# Side-chain replacements in a nanobody against a clostridial thioredoxin family protein

The starting design is a nanobody modelled with all three CDRs and part of its framework against a thioredoxin family protein from Clostridia.

Target: MALFGFGKKKEGATKPACACSCGCSAPEVDAATPTQGCCQGQGRWTIKVLGTGCASCHKLLEHTQAAVSQMGLDAQVEYVQDMAQIAGYGVMSLPALVVNDQVVSTGKVLKPAEVEAMLRNLGC

Starting design: QLQLVESGGGLVQAGGSMRLSCAASGTSDIFMMGWHRQAPGKQRELVAKIADEYTWYDDSVKGRFTISRDNTKNTVYLQMNSLKVEDTAVYYCAALVQDDDHRTYWGQGTQVTVSS

The two are predicted to dock like this:
Amino acid sequence: MALFGFGKKKEGATKPACACSCGCSAPEVDAATPTQGCCQGQGRWTIKVLGTGCASCHKLLEHTQAAVSQMGLDAQVEYVQDMAQIAGYGVMSLPALVVNDQVVSTGKVLKPAEVEAMLRNLGC
Amino acid sequence: QLQLVESGGGLVQAGGSMRLSCAASGTSDIFMMGWHRQAPGKQRELVAKIADEYTWYDDSVKGRFTISRDNTKNTVYLQMNSLKVEDTAVYYCAALVQDDDHRTYWGQGTQVTVSS
């Protein structure tokens, strides 16, 4: 029962000062990861939309994909419908947006521009 | 439609234990249920939740609190052990229903007071 330690912690929420306020002002060195742009050091972004298949959930997914494309962000966008995975996040409202294992929005259908703003605030 | 009724709150000494119950009634299919708490002057925060057999706990309560549900899945419990003064709060039951709007329903809350 208490084996769900993976993803339960927010140690990813203590972001190293990602060199980005997307200004790439810190040492953005592409070492082993094919990461480009101002979000260096995090590798490929993992973005998840949590939802059970509702229209709002699909719309958030579309808006997130649009934002990632508009930014040219190297990110995997996944639509998570699995109860076990959704249950591992600290959310009680859907749809939810999770970026690099951090819940950044719940119960909202963010517009593409709002998703972009959210991602830039997280160090992209 | 869904109604949530909490019970089991009250006064307890630090180090003690308390069990909260939340009974759900109505026609909605529940996806997950959980407990939030709101301490004086603080924001409401998610403490624990359960979806089917999967559970989640806030770090501040892991190892001390246990969420569970009955066989009918219409009642959830929060067993609170090793209570601390900082656990003092109004505890709210919440349920996320599996419908097109993903509505979250809230109970009225039950006071838990931990005295030193």
């Amino acid at each position: 029962m208490a084996l769900f330690g993976f993803g339960k912690k927010k140690e990813g929420a203590t972001k190293p000062a990602c060199a980005c306020s997307c200004g790439c002002s810190a040492p953005e060195v592409d070492a082993a990861t094919p990461t480009q742009g101002c979000c260096q050091g995090q590798g490929r972004w993992t973005i998840k939309v949590l939802g059970t298949g509702c229209a709002s959930c699909h719309k958030l997914l579309e808006h997130t994909q649009a934002a990632v494309s508009q930014m040219g962000l190297d990110a995997q966008v996944e639509y998570v419908q699995d109860m076990a995975q959704i249950a591992g996040y600290g959310v009680m409202s859907l749809p939810a947006l999770v970026v690099n294992d951090q819940v950044v929005s719940t119960g909202k259908v963010l517009k593409p521009a709002e998703v972009e703003a959210m991602l830039r605030n997280l160090g992209c | 439609q869904l109604q949530l009724v909490e019970s089991g709150g009250g006064l307890v000494q630090a180090g003690g234990s308390m069990r909260l119950s939340c009974a759900a009634s109505g026609t909605s299919d529940i996806f997950m249920m959980g407990w939030h708490r709101q301490a004086p002057g603080k924001q409401r925060e998610l403490v624990a939740k359960i979806a089917d057999e999967y559970t989640w706990y806030d770090d501040s309560v892991k190892g001390r609190f246990t969420i569970s549900r009955d066989n009918t899945k219409n009642t959830v419990y929060l067993q609170m052990n090793s209570l601390k003064v900082e656990d003092t709060a109004v505890y709210y039951c919440a349920a996320l229903v599996q419908d097109d709007d993903h509505r979250t329903y809230w109970g009225q809350g039950t006071q838990v007071t931990v005295s030193s």

Numbering is sequential along each chain and follows no antibody scheme. Binder Met32, His36, Leu46 and Leu96 surround target Met92, while CDR2 lies along target residues 83–92, a short helix and the following loop. Binder Phe31 and His102 both reach target Thr52 and Leu94.

All structures and outcomes are computed predictions, untested by experiment. Each round modifies the baseline, the best design so far, and is compared with it.

1. Tyr54Phe + Trp56Asn ranks lower than the starting design. Originally, binder Tyr54 rests on target Ala84 and Ala87, and binder Trp56 on target Tyr89 and Gly90. The variant cannot be placed reliably. Losing the broad indole surface may matter, but the two effects are not separable.

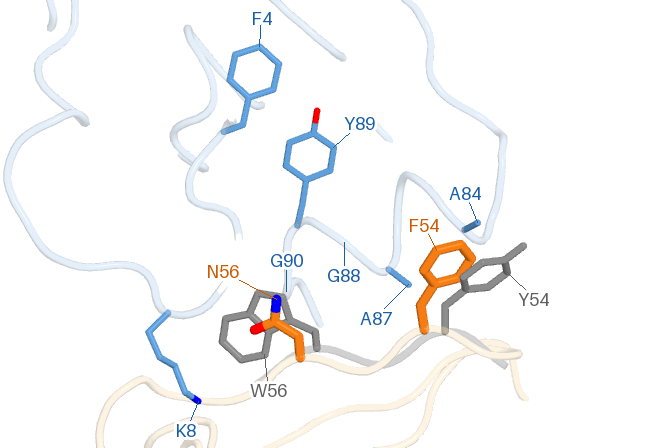
Tyr54Phe + Trp56Asn, with old side chains gray, new ones orange, and target residues including Ala84, Ala87, Tyr89 and Gly90 blue. In every panel, a dashed line is a polar contact in that particular model; the text follows the consensus of the predictions, so the two can differ.

2. Phe31Leu + Leu96Met leaves the ranking about unchanged. Binder Phe31 touches target Thr52, Met83, Ile86 and Leu94, of which the smaller leucine keeps only Met83. Binder Met96 retains target Met92 and Leu94 and adds Ser93, perhaps compensating. Neither replacement is kept.

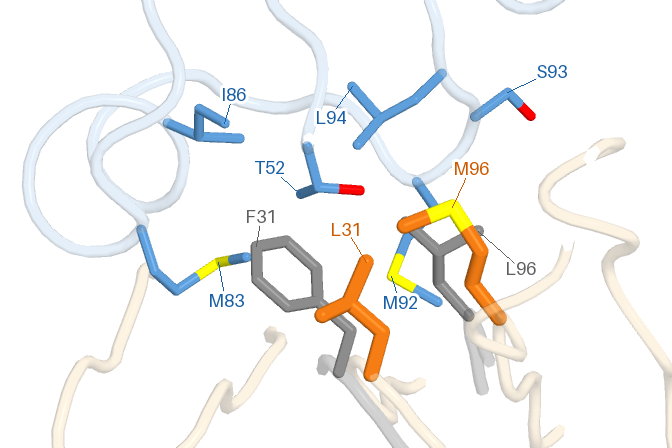
Phe31Leu + Leu96Met beside target Thr52, Met83, Met92 and Leu94.

3. Tyr54Asp is predicted to be tolerated, and the baseline stands. The short carboxylate only grazes target Ala84 and Ala87, where the ring sat. Binder Lys49 gains a hydrogen bond to the backbone of target Ala87, which may offset the lost packing.

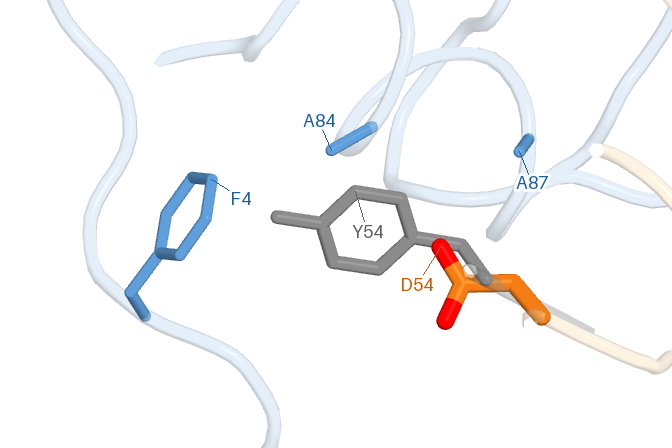
Tyr54Asp with target Ala84 and Ala87.

4. Lys49Asp ranks about level with the baseline and is not retained. The lysine donates hydrogen bonds to the backbone of target Ile86, Tyr89 and Val91, whereas aspartate keeps only a contact with target Met92. Those bonds seemingly bring little net benefit, possibly because stripping water from a charged amine is costly.

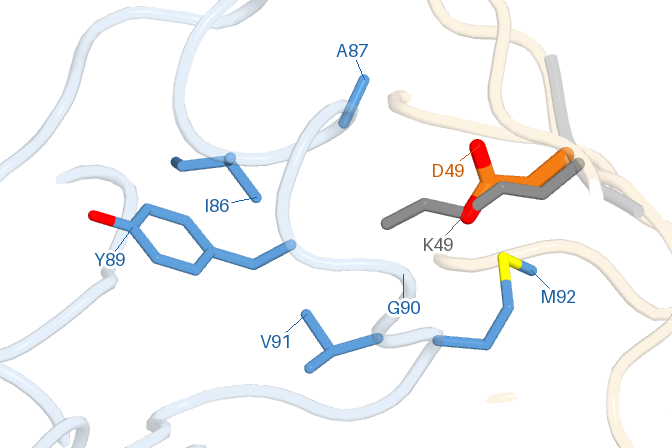
Lys49Asp facing target Ile86, Tyr89, Val91 and Met92.

5. Ala51Val is predicted to improve binding and enters the baseline. Alanine touches only target Met83, while valine spans target Met83 and Ala87, one helical turn apart. Its two extra methyl groups probably fill space against this nonpolar face.

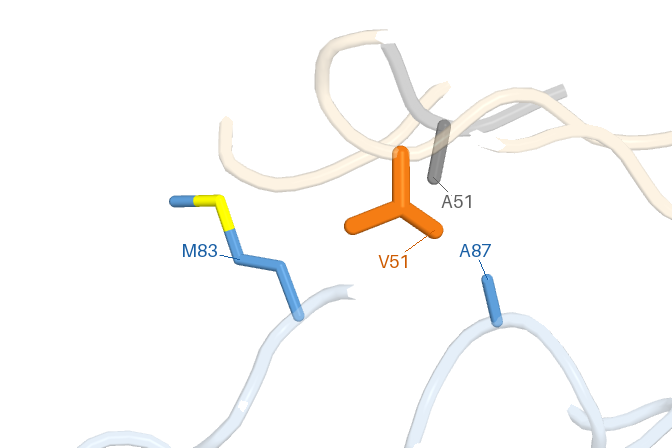
Ala51Val beside target Met83 and Ala87.

6. Asp101Tyr produces a large predicted loss. The aspartate has no stable target contact; tyrosine hydrogen-bonds to target Thr52 and lies against target Leu94. However, binder Phe31, Met32 and Tyr54 lose target Ile86, Leu94 and Met83, respectively, suggesting that accommodating the ring disturbs packing elsewhere.

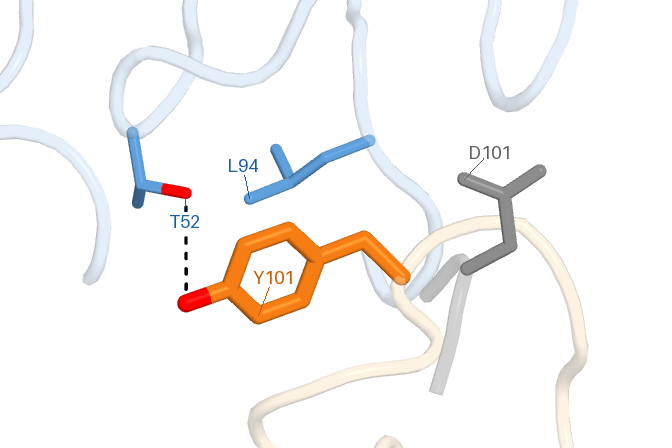
Asp101Tyr near target Thr52 and Leu94, with the old binder laid onto the new pose.

7. Asp101Tyr + His102Ser is far inferior by the score. Binder Tyr101 again meets target Thr52 and Leu94, while serine gives up the histidine's contacts with target Thr52, Cys54 and Cys57. The same three contacts disappear elsewhere as in round 6, consistent with the tyrosine causing the drop.

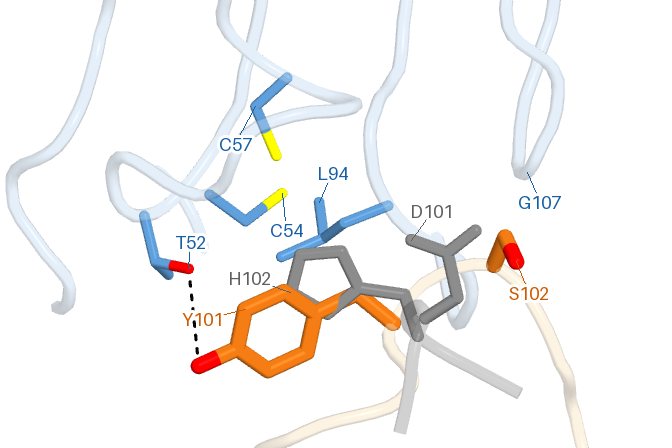
Asp101Tyr + His102Ser near target Thr52, Cys54, Cys57 and Leu94, with the old binder laid onto the new pose.

8. Glu53Asp + His102Gly makes little predicted difference and is set aside. Neither acid at binder position 53 steadily engages the target. Glycine loses the histidine's hydrogen bond to target Thr52 and most of its packing, while binder Thr104 gains a hydrogen bond to target Ser93. The imidazole therefore appears dispensable.

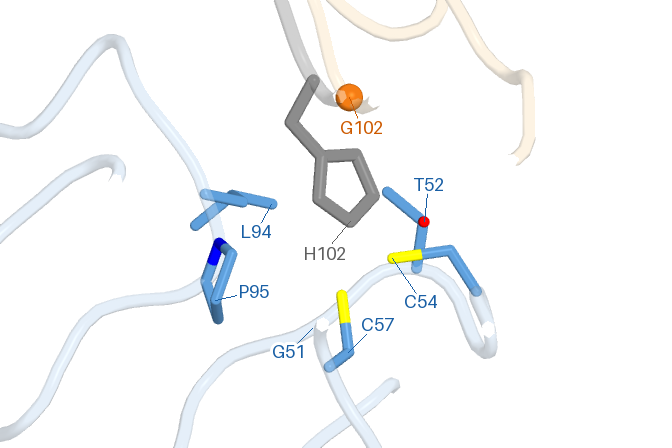
His102Gly with target Thr52, Cys54, Cys57 and Leu94.

9. Trp56Ser is predicted to impair binding severely. In the baseline, the indole covers target Gly88 and Gly90; with serine, no dependable arrangement of the complex emerges. Glycines leave backbone exposed for a broad side chain to lie on, and serine is probably too small to do so.

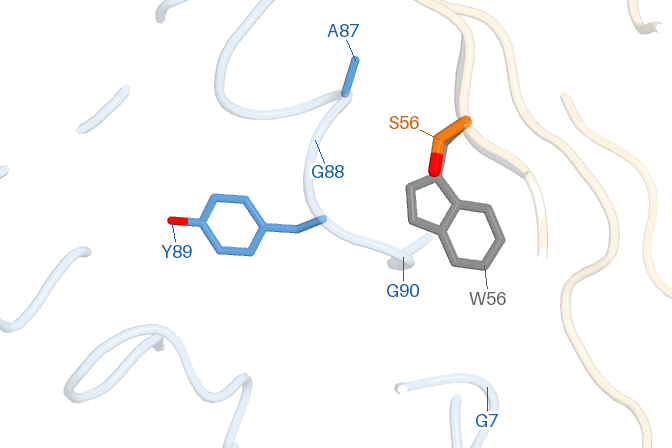
Trp56Ser near target Gly88, Tyr89 and Gly90, with the variant laid onto the earlier design's pose.

10. Lys49Val is essentially neutral by the score, so lysine stays. Valine cannot form the three hydrogen bonds to the target backbone but still touches target Met92. As with aspartate, the result suggests that the positive charge is unnecessary.

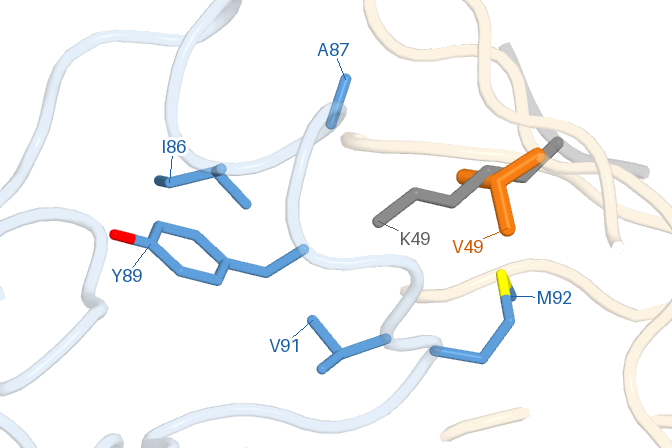
Lys49Val facing target Ile86, Tyr89, Val91 and Met92.

11. With Tyr54Leu, the design ranks lower. Leucine keeps target Ala84 and Ala87 but misses target Met83, which tyrosine reaches in this baseline, and binder Met32 loses target Leu94. Reduced packing is an incomplete explanation, since the smaller aspartate is tolerated in the starting design.

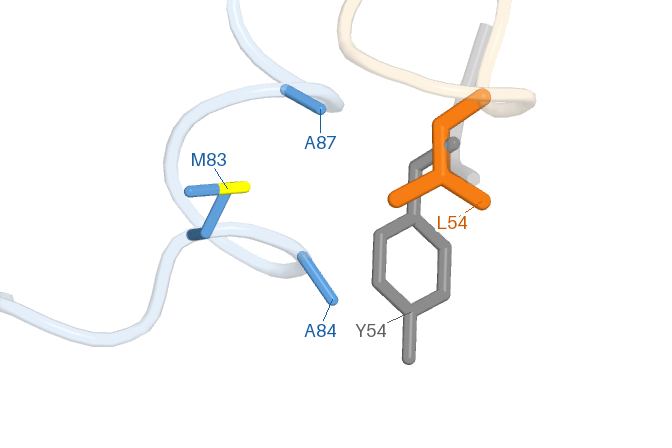
Tyr54Leu against target Met83, Ala84 and Ala87.

12. Met32Arg + Asp52Glu is predicted to be highly damaging. Beforehand, binder Met32 contacts target Met92 and Leu94, and binder Asp52 contacts target Met83; the variant has no trustworthy placement. A charged arginine amid nonpolar side chains is a plausible cause, although it is not tested alone.

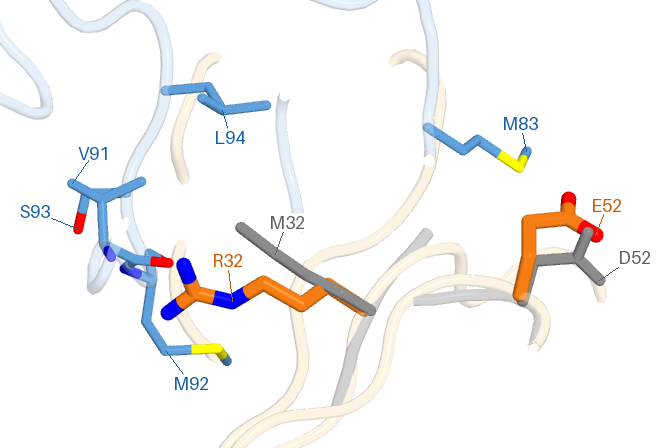
Met32Arg + Asp52Glu near target Met83, Met92 and Leu94, with the variant laid onto the earlier design's pose.

13. Trp56Leu + Leu96Tyr roughly matches the baseline and is not adopted. Binder Leu56 keeps target Gly88 and trades target Gly90 for Tyr89. Binder Tyr96 stays on target Leu94, adding a hydrogen bond to its backbone and a contact with target Ser93. Leucine may supply enough nonpolar bulk, or the tyrosine may mask a loss.

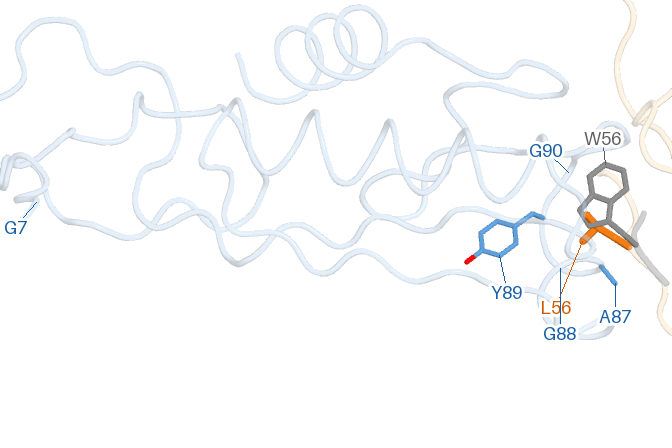
Trp56Leu over target Gly88, Tyr89 and Gly90.

14. Gln98Tyr + His102Ser yields a predicted gain, and both replacements are carried forward. Binder Tyr98 lies against target Thr52, which glutamine only brushes. Serine leaves target Cys54 and Cys57 but preserves the hydrogen bond to target Thr52, and the backbone of binder Asp100 now hydrogen-bonds to target Ser56. CDR3 may thus fit more closely, though neither replacement can be credited alone.

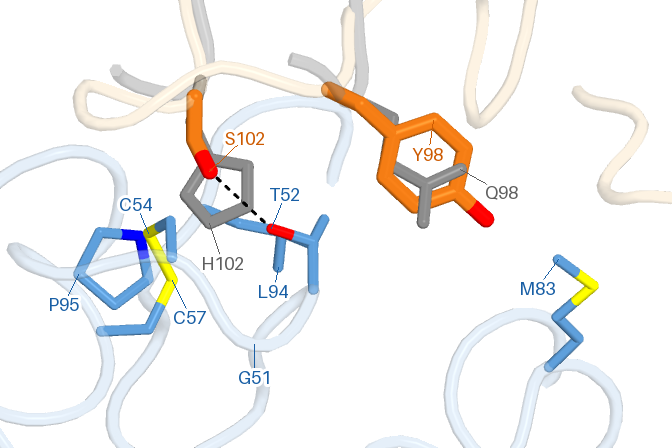
Gln98Tyr + His102Ser around target Thr52, Cys54, Cys57 and Leu94.

15. Gly34Met + Lys49Thr ranks far lower. Binder Met34 presses against target Met92, which glycine scarcely reaches, while binder Met32 loses target Met92 and Leu94. Threonine forfeits the lysine's hydrogen bonds to the target backbone. Because other replacements shed those bonds without evident cost, crowding by the new methionine is the likelier, but unproven, cause.

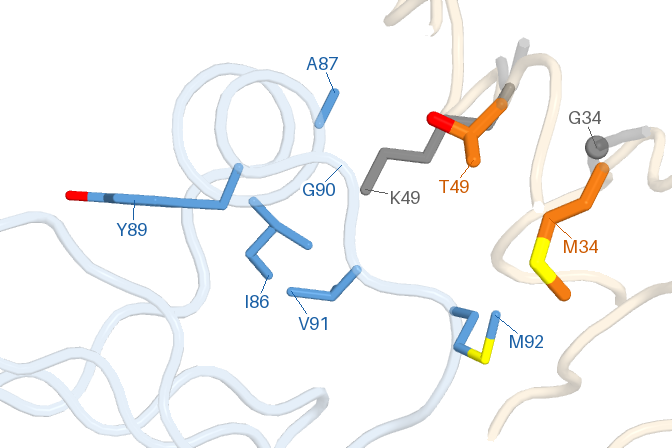
Gly34Met + Lys49Thr beside target Ala87, Val91 and Met92.

16. Lys49Leu + Ser102Met is predicted to be tolerated without displacing the baseline. Binder Leu49 lacks the lysine's hydrogen bonds but contacts target Ala87, Gly90 and Met92. Binder Met102 exchanges the serine's hydrogen bond for packing against target Thr52, Cys54 and Cys57. Added nonpolar contact may balance these losses and that of the bond between binder Thr104 and target Met92.

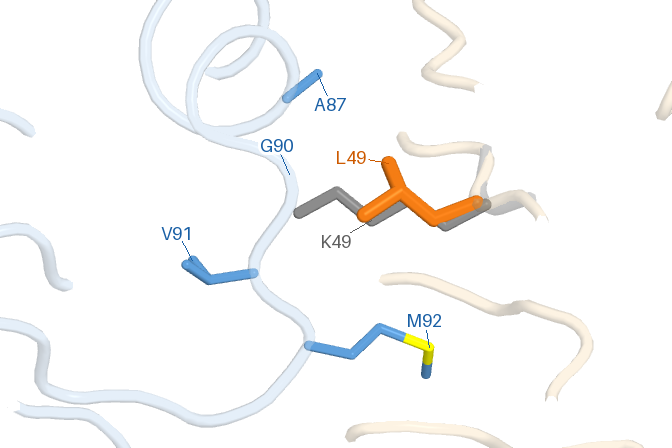
Lys49Leu near target Ala87, Gly90 and Met92, with the old binder laid onto the new pose.

The best design overall is Ala51Val + Gln98Tyr + His102Ser, from round 14. It ranks far higher than the start, and its interface is predicted with moderate confidence.

Final design: QLQLVESGGGLVQAGGSMRLSCAASGTSDIFMMGWHRQAPGKQRELVAKIVDEYTWYDDSVKGRFTISRDNTKNTVYLQMNSLKVEDTAVYYCAALVYDDDSRTYWGQGTQVTVSS

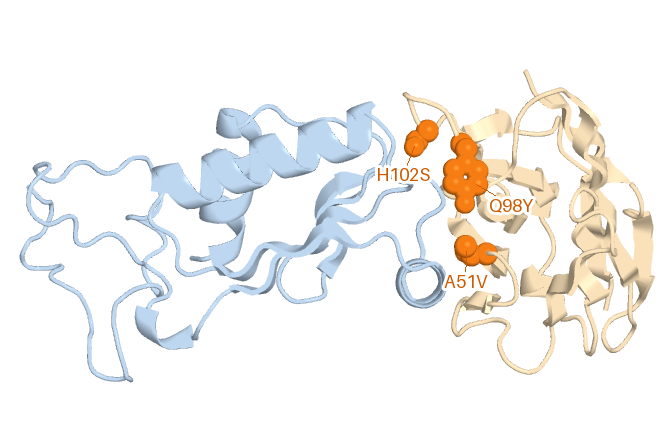
The whole final complex, with the target pale blue, the binder pale orange and side chains that differ from the start as orange spheres.

Against this target, the predictions favor a binder that covers the nonpolar surface of target Met83, Ala87, Met92 and Leu94 without crowding it. Binder Phe31, Met32, His36, Leu46 and Leu96 supply much of that cover, and valine is preferred to alanine at binder position 51. Binder position 56 appears to need a large hydrophobic side chain over target Gly88 to Gly90, with tryptophan best supported. Near target Thr52, the favored binder combination is aromatic Tyr98 with small, hydrogen-bonding Ser102. Binder position 49 accepts varied chemistry despite the lysine's hydrogen bonds.

In the binder, the predictions disfavor a small polar residue at 56, leucine at 54 and tyrosine at 101. Less certainly, since the evidence comes from paired replacements, they also disfavor a positive charge at 32 and added bulk at 34.